# Mutating a minibinder against Shewanella FliT

The target is the flagellar protein FliT from Shewanella.

Target sequence: MNLEQQILLDELANLSKKLVGVVDQLEQCLMEQLEEHEELARVLHDLVFERQKLIEQLVTLPLESSQDVLEQQHQLTLDIERRISVVRKAYADTLITLRGNDRKLNVYRSLDFER

Starting minibinder: MSKEEKKIKKIVNKQEDVPIGPQLFLLGFLMIKNKDKEKLEKFEEKAKEYYKEVLKRYEEKKEDEESAEFLIGQLDSIEILLKEIEKEKKKSKK

The predicted pose of the binder on its target:
Amino acid sequence: MNLEQQILLDELANLSKKLVGVVDQLEQCLMEQLEEHEELARVLHDLVFERQKLIEQLVTLPLESSQDVLEQQHQLTLDIERRISVVRKAYADTLITLRGNDRKLNVYRSLDFER
Amino acid sequence: MSKEEKKIKKIVNKQEDVPIGPQLFLLGFLMIKNKDKEKLEKFEEKAKEYYKEVLKRYEEKKEDEESAEFLIGQLDSIEILLKEIEKEKKKSKK
């Protein structure tokens, strides 16, 4: 067992819990509360950045066994991306309303997809 | 442009630069790196395509200093991934 790896996986789990909490708050936050949305977007950004650094460290280590944890984190990350996408669509819809346009914003850029 | 519209665009822009994509790739690599060499090569192709897409976003947004900094961070993360893929490919030749 690699102790450095276990420490990083524990930190990843903790950051992931905080990240889910921020996404929960974003989903509950009304569009009228733009200053709260701005603050939550900043916190989201900082947490994802910190999470990225941990995952970068994990990639450089010999990973012995943690497939269940890695699969859970990967699925969690997909779920977070999907949930943020829905929130982003709500911002796009609000922009259309403010400008009087019906055009939707397409912000999806995942792996094999083009738009 | 209204004050509300400017604030929403700032929020959208900051969310677009969040490095979720690189994390999916890094985690995906960790899940497959001791597996089939063919899966690793196909994964590498997708990672290189994603690098090109992030680079395009960087070129589009590079005059916004905050966006440029974050997109450079994403490119750096994918470069780390590509280096680790190369290391893993060399191991599988033994």

Every structure and outcome here reflects how a prediction model sees the interface, and none comes from the lab.

## 1. F70->Y and E84->P

With F70->Y and E84->P, both in binder helix 4, the mutant is predicted to bind far worse than the starting design, our first incumbent. Tyrosine keeps the phenylalanine's contact with target H45, but proline gives up the glutamate's contacts with target V59 and T60. Proline also lacks the backbone NH needed for helical hydrogen bonding, making it the likelier culprit.

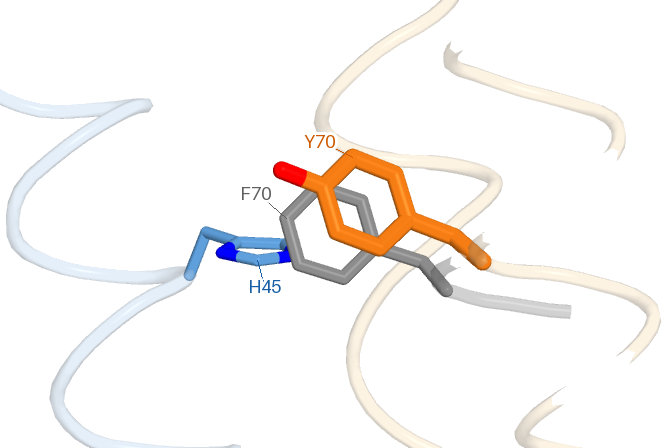
F70->Y beside target H45, with the old side chain gray, the new one orange and target residues blue. Here and below, any dashes link polar atoms that lie close in one sampled model; the text counts only contacts that most of the models share.

## 2. E16->A and I80->L

Pairing E16->A in helix 1 with I80->L in helix 4 scores far below the incumbent. Originally, binder E16 only grazes target R88, and binder I80 rests against target E56. The mutant cannot be placed reliably on the target, and these modest contacts do not explain why.

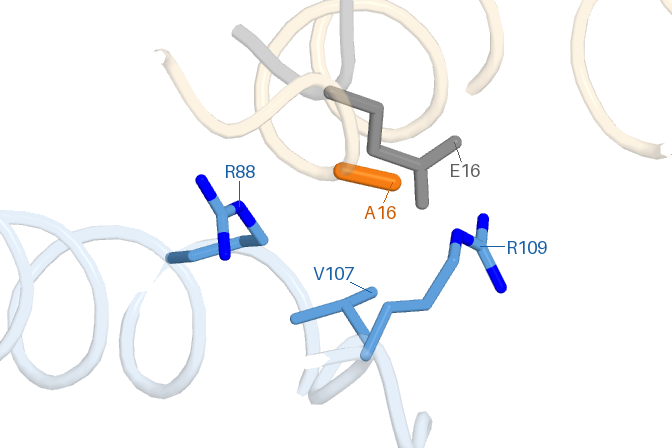
E16->A laid onto the earlier design's pose, with target R88, V107 and R109.

## 3. K7->F and E16->L

The helix 1 mutations K7->F and E16->L give much worse predicted binding. Binder K7 normally touches target L34 and forms a salt bridge with target E35. The mutant docks differently, with its phenylalanine at target L63, Q67 and L70 and its leucine at target V48, T77, I80 and E81. Replacing two charges with greasy side chains may invite this competing arrangement.

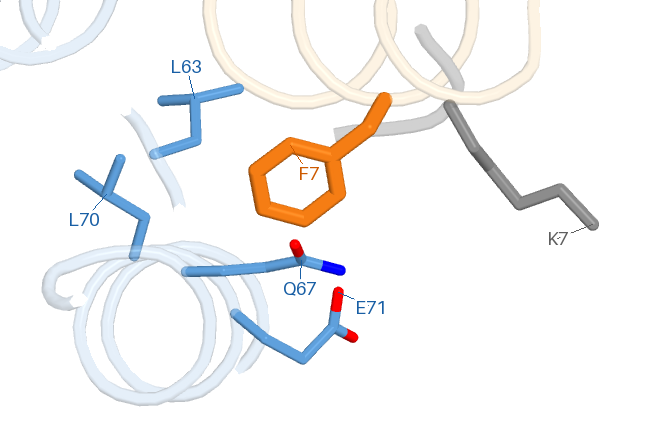
K7->F with target L63, Q67, L70 and E71, the old binder laid onto the new pose.

## 4. Q23->S and I32->F

A mutant carrying Q23->S and I32->F in helix 2 scores below the incumbent. Binder Q23 hydrogen-bonds to target R51 and the backbone of V48 while lying against R51, Q52 and I55. The shorter serine loses those bonds and only brushes the surface. Binder position 32 makes no lasting target contact in either form, so the lost glutamine probably accounts for the drop.

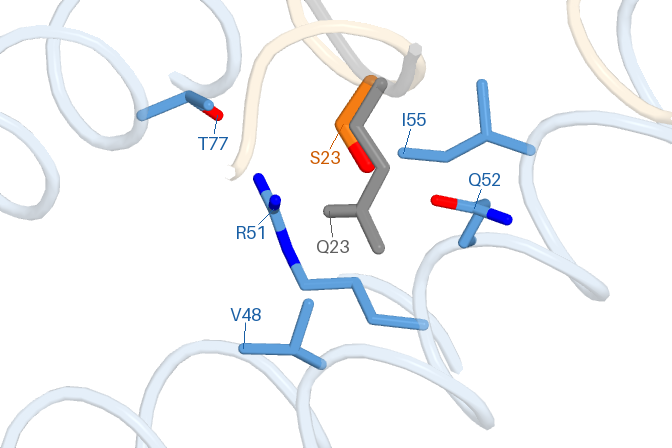
Q23->S among target V48, R51, Q52, I55 and T77.

## 5. K14->R and Q23->E

K14->R in helix 1, together with Q23->E, is predicted to bind far worse. No dependable pose emerges, so we cannot tell whether arginine keeps the lysine's contact with target H45. Glutamate has glutamine's length but cannot donate a hydrogen bond to the target's V48 backbone, which is one plausible cause.

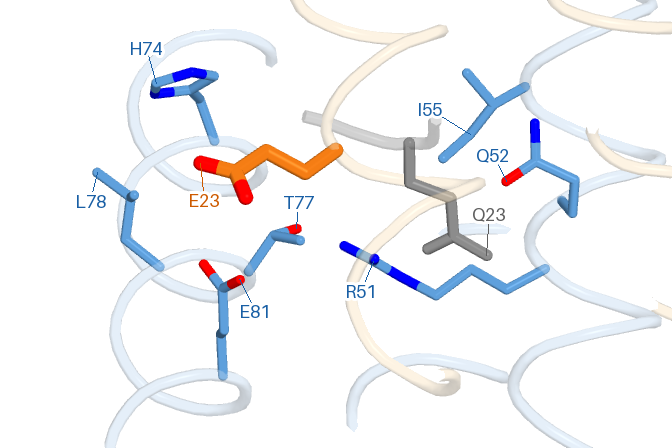
Q23->E laid onto the earlier design's pose, with target residues including R51, Q52 and I55.

## 6. K7->Y and P22->Y

Introducing K7->Y and P22->Y puts the score far below the incumbent's and leaves the docking uncertain. Again the lysine that pairs with target E35 is removed. Binder P22, early in helix 2, has no consistent target contact, but a bulky ring there could crowd the interface or disturb the start of the helix.

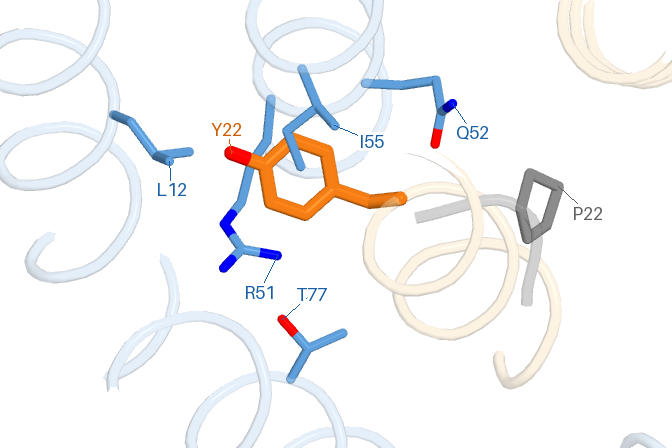
P22->Y laid onto the earlier design's pose, with target L12, R51, Q52, I55 and T77.

## 7. L26->V and I80->K

L26->V in helix 2 and I80->K leave predicted binding about the same. The smaller valine keeps the leucine's contact with target I55 but no longer reaches V59. Lysine only skims target E56 and forms no salt bridge. A new hydrogen bond from binder K33 to the target's V59 backbone may offset these losses, and the incumbent stays.

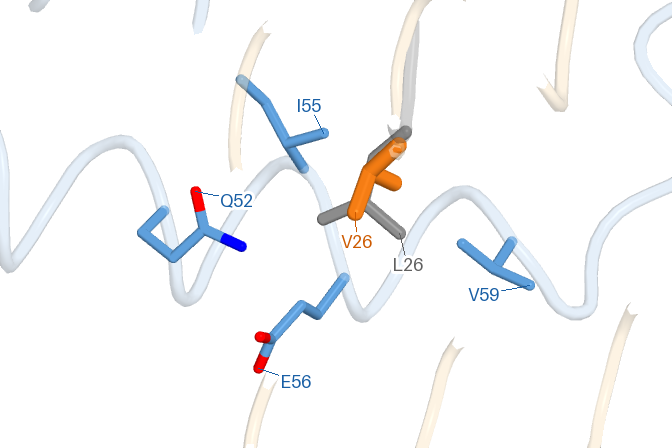
L26->V near target Q52, I55, E56 and V59.

## 8. E4->K and P19->A

The mutant with E4->K and P19->A scores far below the incumbent. Binder E4, in helix 1, touches target L34, while binder P19 meets target V48 from the loop before helix 2. The mutant has no trustworthy pose. Removing proline could loosen that loop, though the charge reversal may matter too.

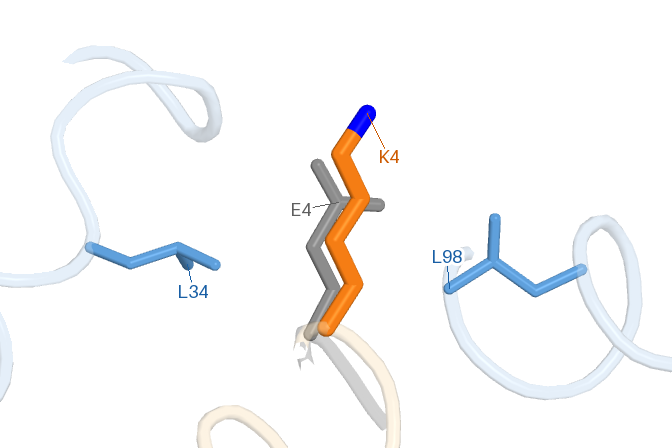
E4->K with target L34 and L98.

## 9. Q15->L and L24->A

Q15->L in helix 1, combined with L24->A in helix 2, is predicted to bind far better. The glutamine's hydrogen bond to target Y91 gives way to leucine contacts with target I84, V87 and R88. This largely nonpolar patch plausibly suits a hydrocarbon better than an amide. Binder V12 also gains target A92, and binder V18 gains target L44.

Alanine 24 only grazes target T77 and L78, which the leucine leaned on, but its small size may let the helices settle closer. Neither mutation is tested alone, so the credit is shared. Both carry forward in the new incumbent.

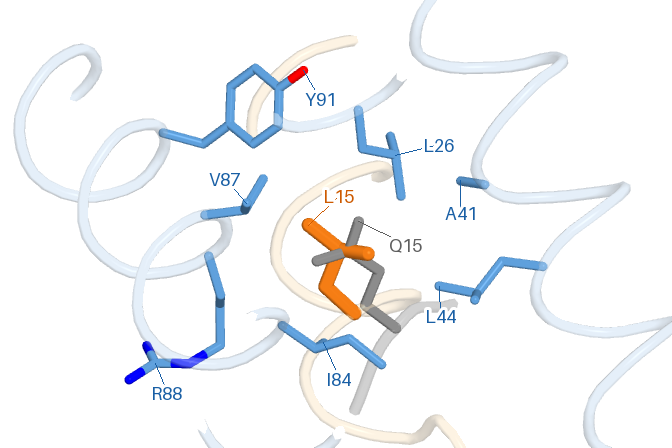
Q15->L among target residues including L44, I84, V87, R88 and Y91.

## 10. E16->Y and A24->H

Adding E16->Y and A24->H gives a score far below the new incumbent's. Tyrosine lies against target R88, as the glutamate now does, but without a complementary charge. Histidine reaches target H74 and L78 more fully than alanine. Extra contact is no guarantee of a better fit, and a polar ring may sit awkwardly here.

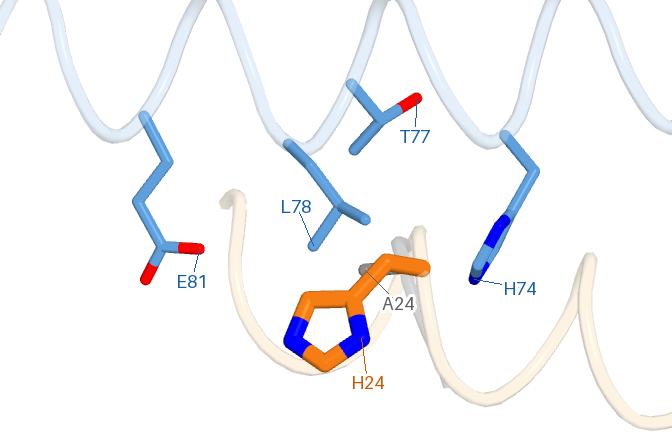
A24->H facing target H74, T77, L78 and E81.

## 11. K14->D and S77->R

Predicted binding is worse with K14->D and the helix 4 mutation S77->R. Aspartate keeps a backbone hydrogen bond to target H45 but loses the lysine's contact with target A41. Arginine touches target Q52 without the serine's hydrogen bonds to Q52 and E56. Either loss could contribute, as could binder L26 and I80 slipping away from target V59 and E56.

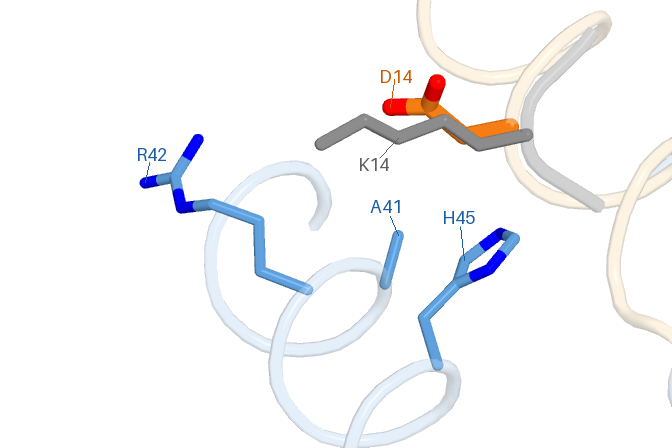
K14->D near target A41, R42 and H45.

## 12. D17->E and L30->M

D17->E in helix 1 and L30->M in helix 2 score about level with the incumbent, which stays. Either acid only brushes target H45, and methionine covers target L58, V59 and L70 just as leucine does. This hydrophobic patch seems to accept either similarly sized side chain.

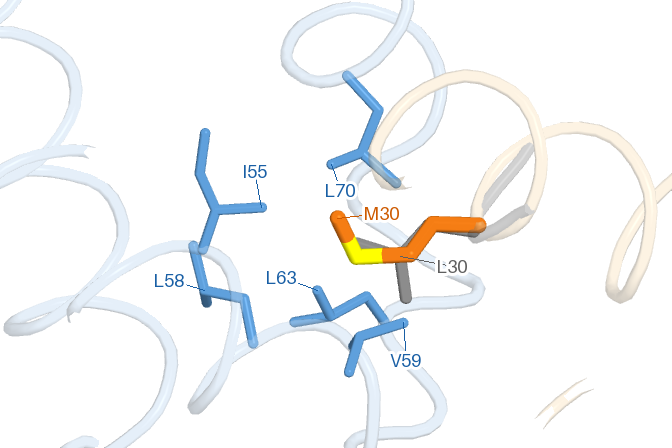
L30->M with target I55, L58, V59, L63 and L70.

## 13. E16->I and N34->P

The combination of E16->I and the loop mutation N34->P is predicted to bind much worse. The binder adopts another pose, taking position 16 from target R88 to target Q52, I55 and V59. Proline loses the asparagine's contact with target E64. As in mutant 3, a hydrophobic residue at 16 accompanies the move, though the proline could also be responsible.

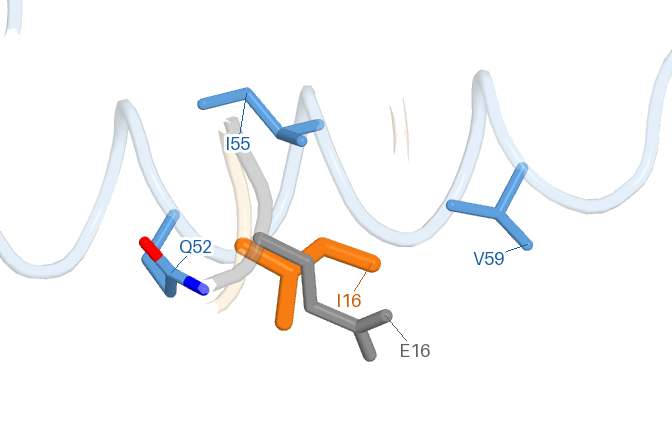
E16->I with target Q52, I55 and V59, the old binder laid onto the new pose.

## 14. E16->L and L26->A

With E16->L and L26->A, the mutant scores below the incumbent. This time leucine 16 stays beside target R88, so a hydrophobic residue there does not force a new pose. Alanine 26 hardly reaches target I55 and V59, both of which leucine covered. Lost nonpolar contact and lost charge pairing are both reasonable explanations.

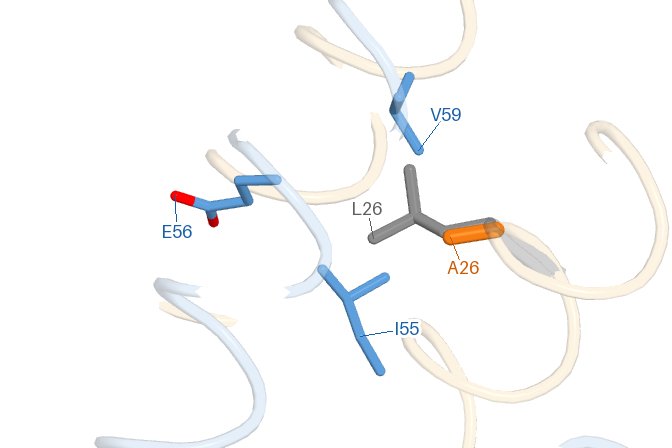
L26->A opposite target I55, E56 and V59.

## 15. I20->H and F70->H

I20->H, at the start of helix 2, and F70->H make predicted binding far worse. Binder I20 nestles among target V48, T77, I80 and E81, whereas histidine keeps only the last two. Binder position 70 still touches target H45. The changed contacts point to position 20, where a flat polar ring probably fits less well than a branched hydrocarbon.

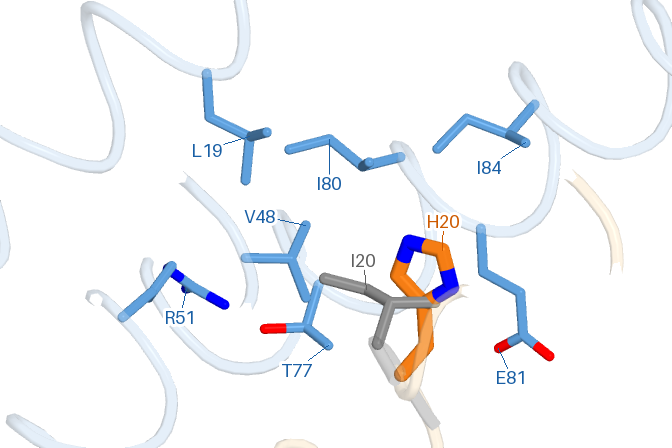
I20->H among target residues including V48, T77, I80 and E81.

## 16. E5->M and S77->L

The mutant bearing E5->M in helix 1 and S77->L scores below the incumbent. Methionine keeps the glutamate's contacts with target L95 and L98 and also lies against R99 and D102. Leucine touches target Q52 and E56 but cannot make the serine's hydrogen bonds. Both replacements of binder S77 lose those bonds, hinting that a small polar residue suits this spot.

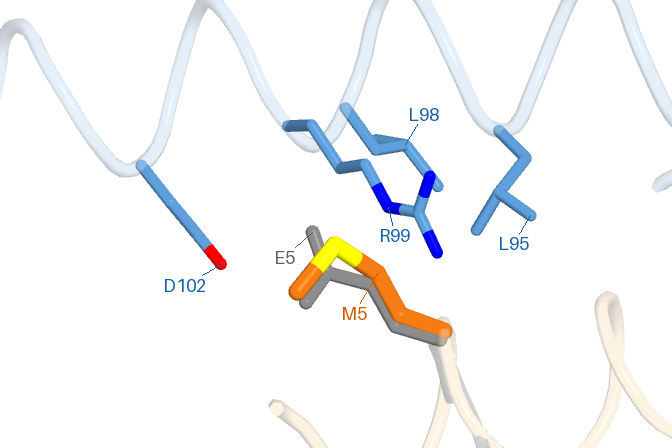
E5->M with target L95, L98, R99 and D102.

## 17. L26->Y and G28->K

L26->Y and G28->K, both in helix 2, are predicted to bind better than the incumbent. Tyrosine retains target I55 and V59 and extends to E56, which binder I80 stops touching. Its ring and hydroxyl plausibly suit this boundary between nonpolar and charged surface. Lysine rests against target H74, which glycine scarcely reached, and should also favor a helix more. Binder Q23 adds a hydrogen bond to target Q52. Both mutations are kept, with their separate contributions unknown.

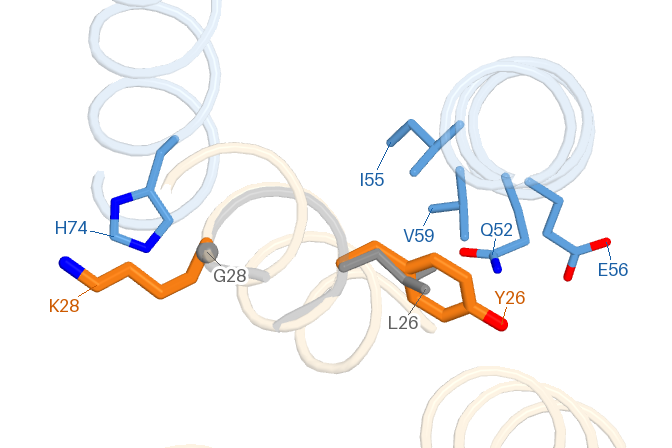
L26->Y and G28->K with target Q52, I55, E56, V59 and H74.

## What FliT wants from a binder

The best design carries Q15->L, L24->A, L26->Y and G28->K. It scores far above the start, with a confidently predicted interface.

Final sequence: MSKEEKKIKKIVNKLEDVPIGPQAFYLKFLMIKNKDKEKLEKFEEKAKEYYKEVLKRYEEKKEDEESAEFLIGQLDSIEILLKEIEKEKKKSKK

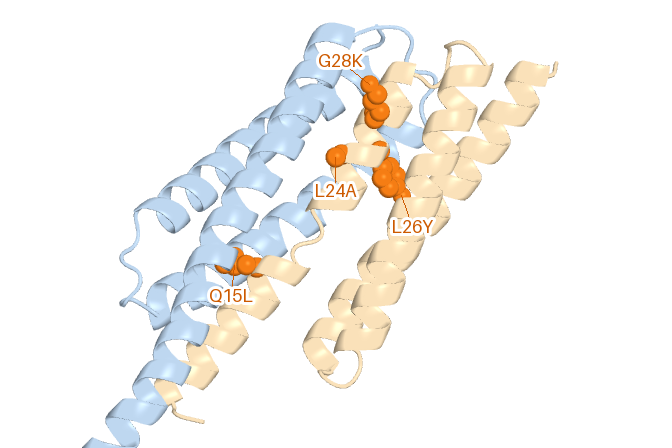
The final complex, with the target pale blue, the binder pale orange and side chains that differ from the start as orange spheres.

The predictions favor hydrophobic contacts along two binder helices. In helix 1, I8, I11 and V12 gather around target Y91, and L15 meets target I84 and V87. In helix 2, I20 sits by target V48 and I80, while L27, L30 and M31 cover the surface spanning target I55, V59, L70 and H74. Of these, only 15, 20 and 30 are varied, and 30 tolerates methionine.

Elsewhere in binder helix 2, they favor glutamine at 23 for hydrogen bonds to target R51, Q52 and the V48 backbone, a small residue at 24, and tyrosine at 26 paired with lysine at 28. At the edges, they favor keeping binder K7 opposite target E35, E16 beside target R88, and a small polar S77, although the final model shows no steady contact for that serine.

Changes to avoid on this evidence include aromatics at binder position 7, uncharged residues at 16, histidine at 20 or 24, serine or glutamate at 23, alanine at 26, and proline inside helix 4. Because every mutation comes paired with another, these preferences remain inferences.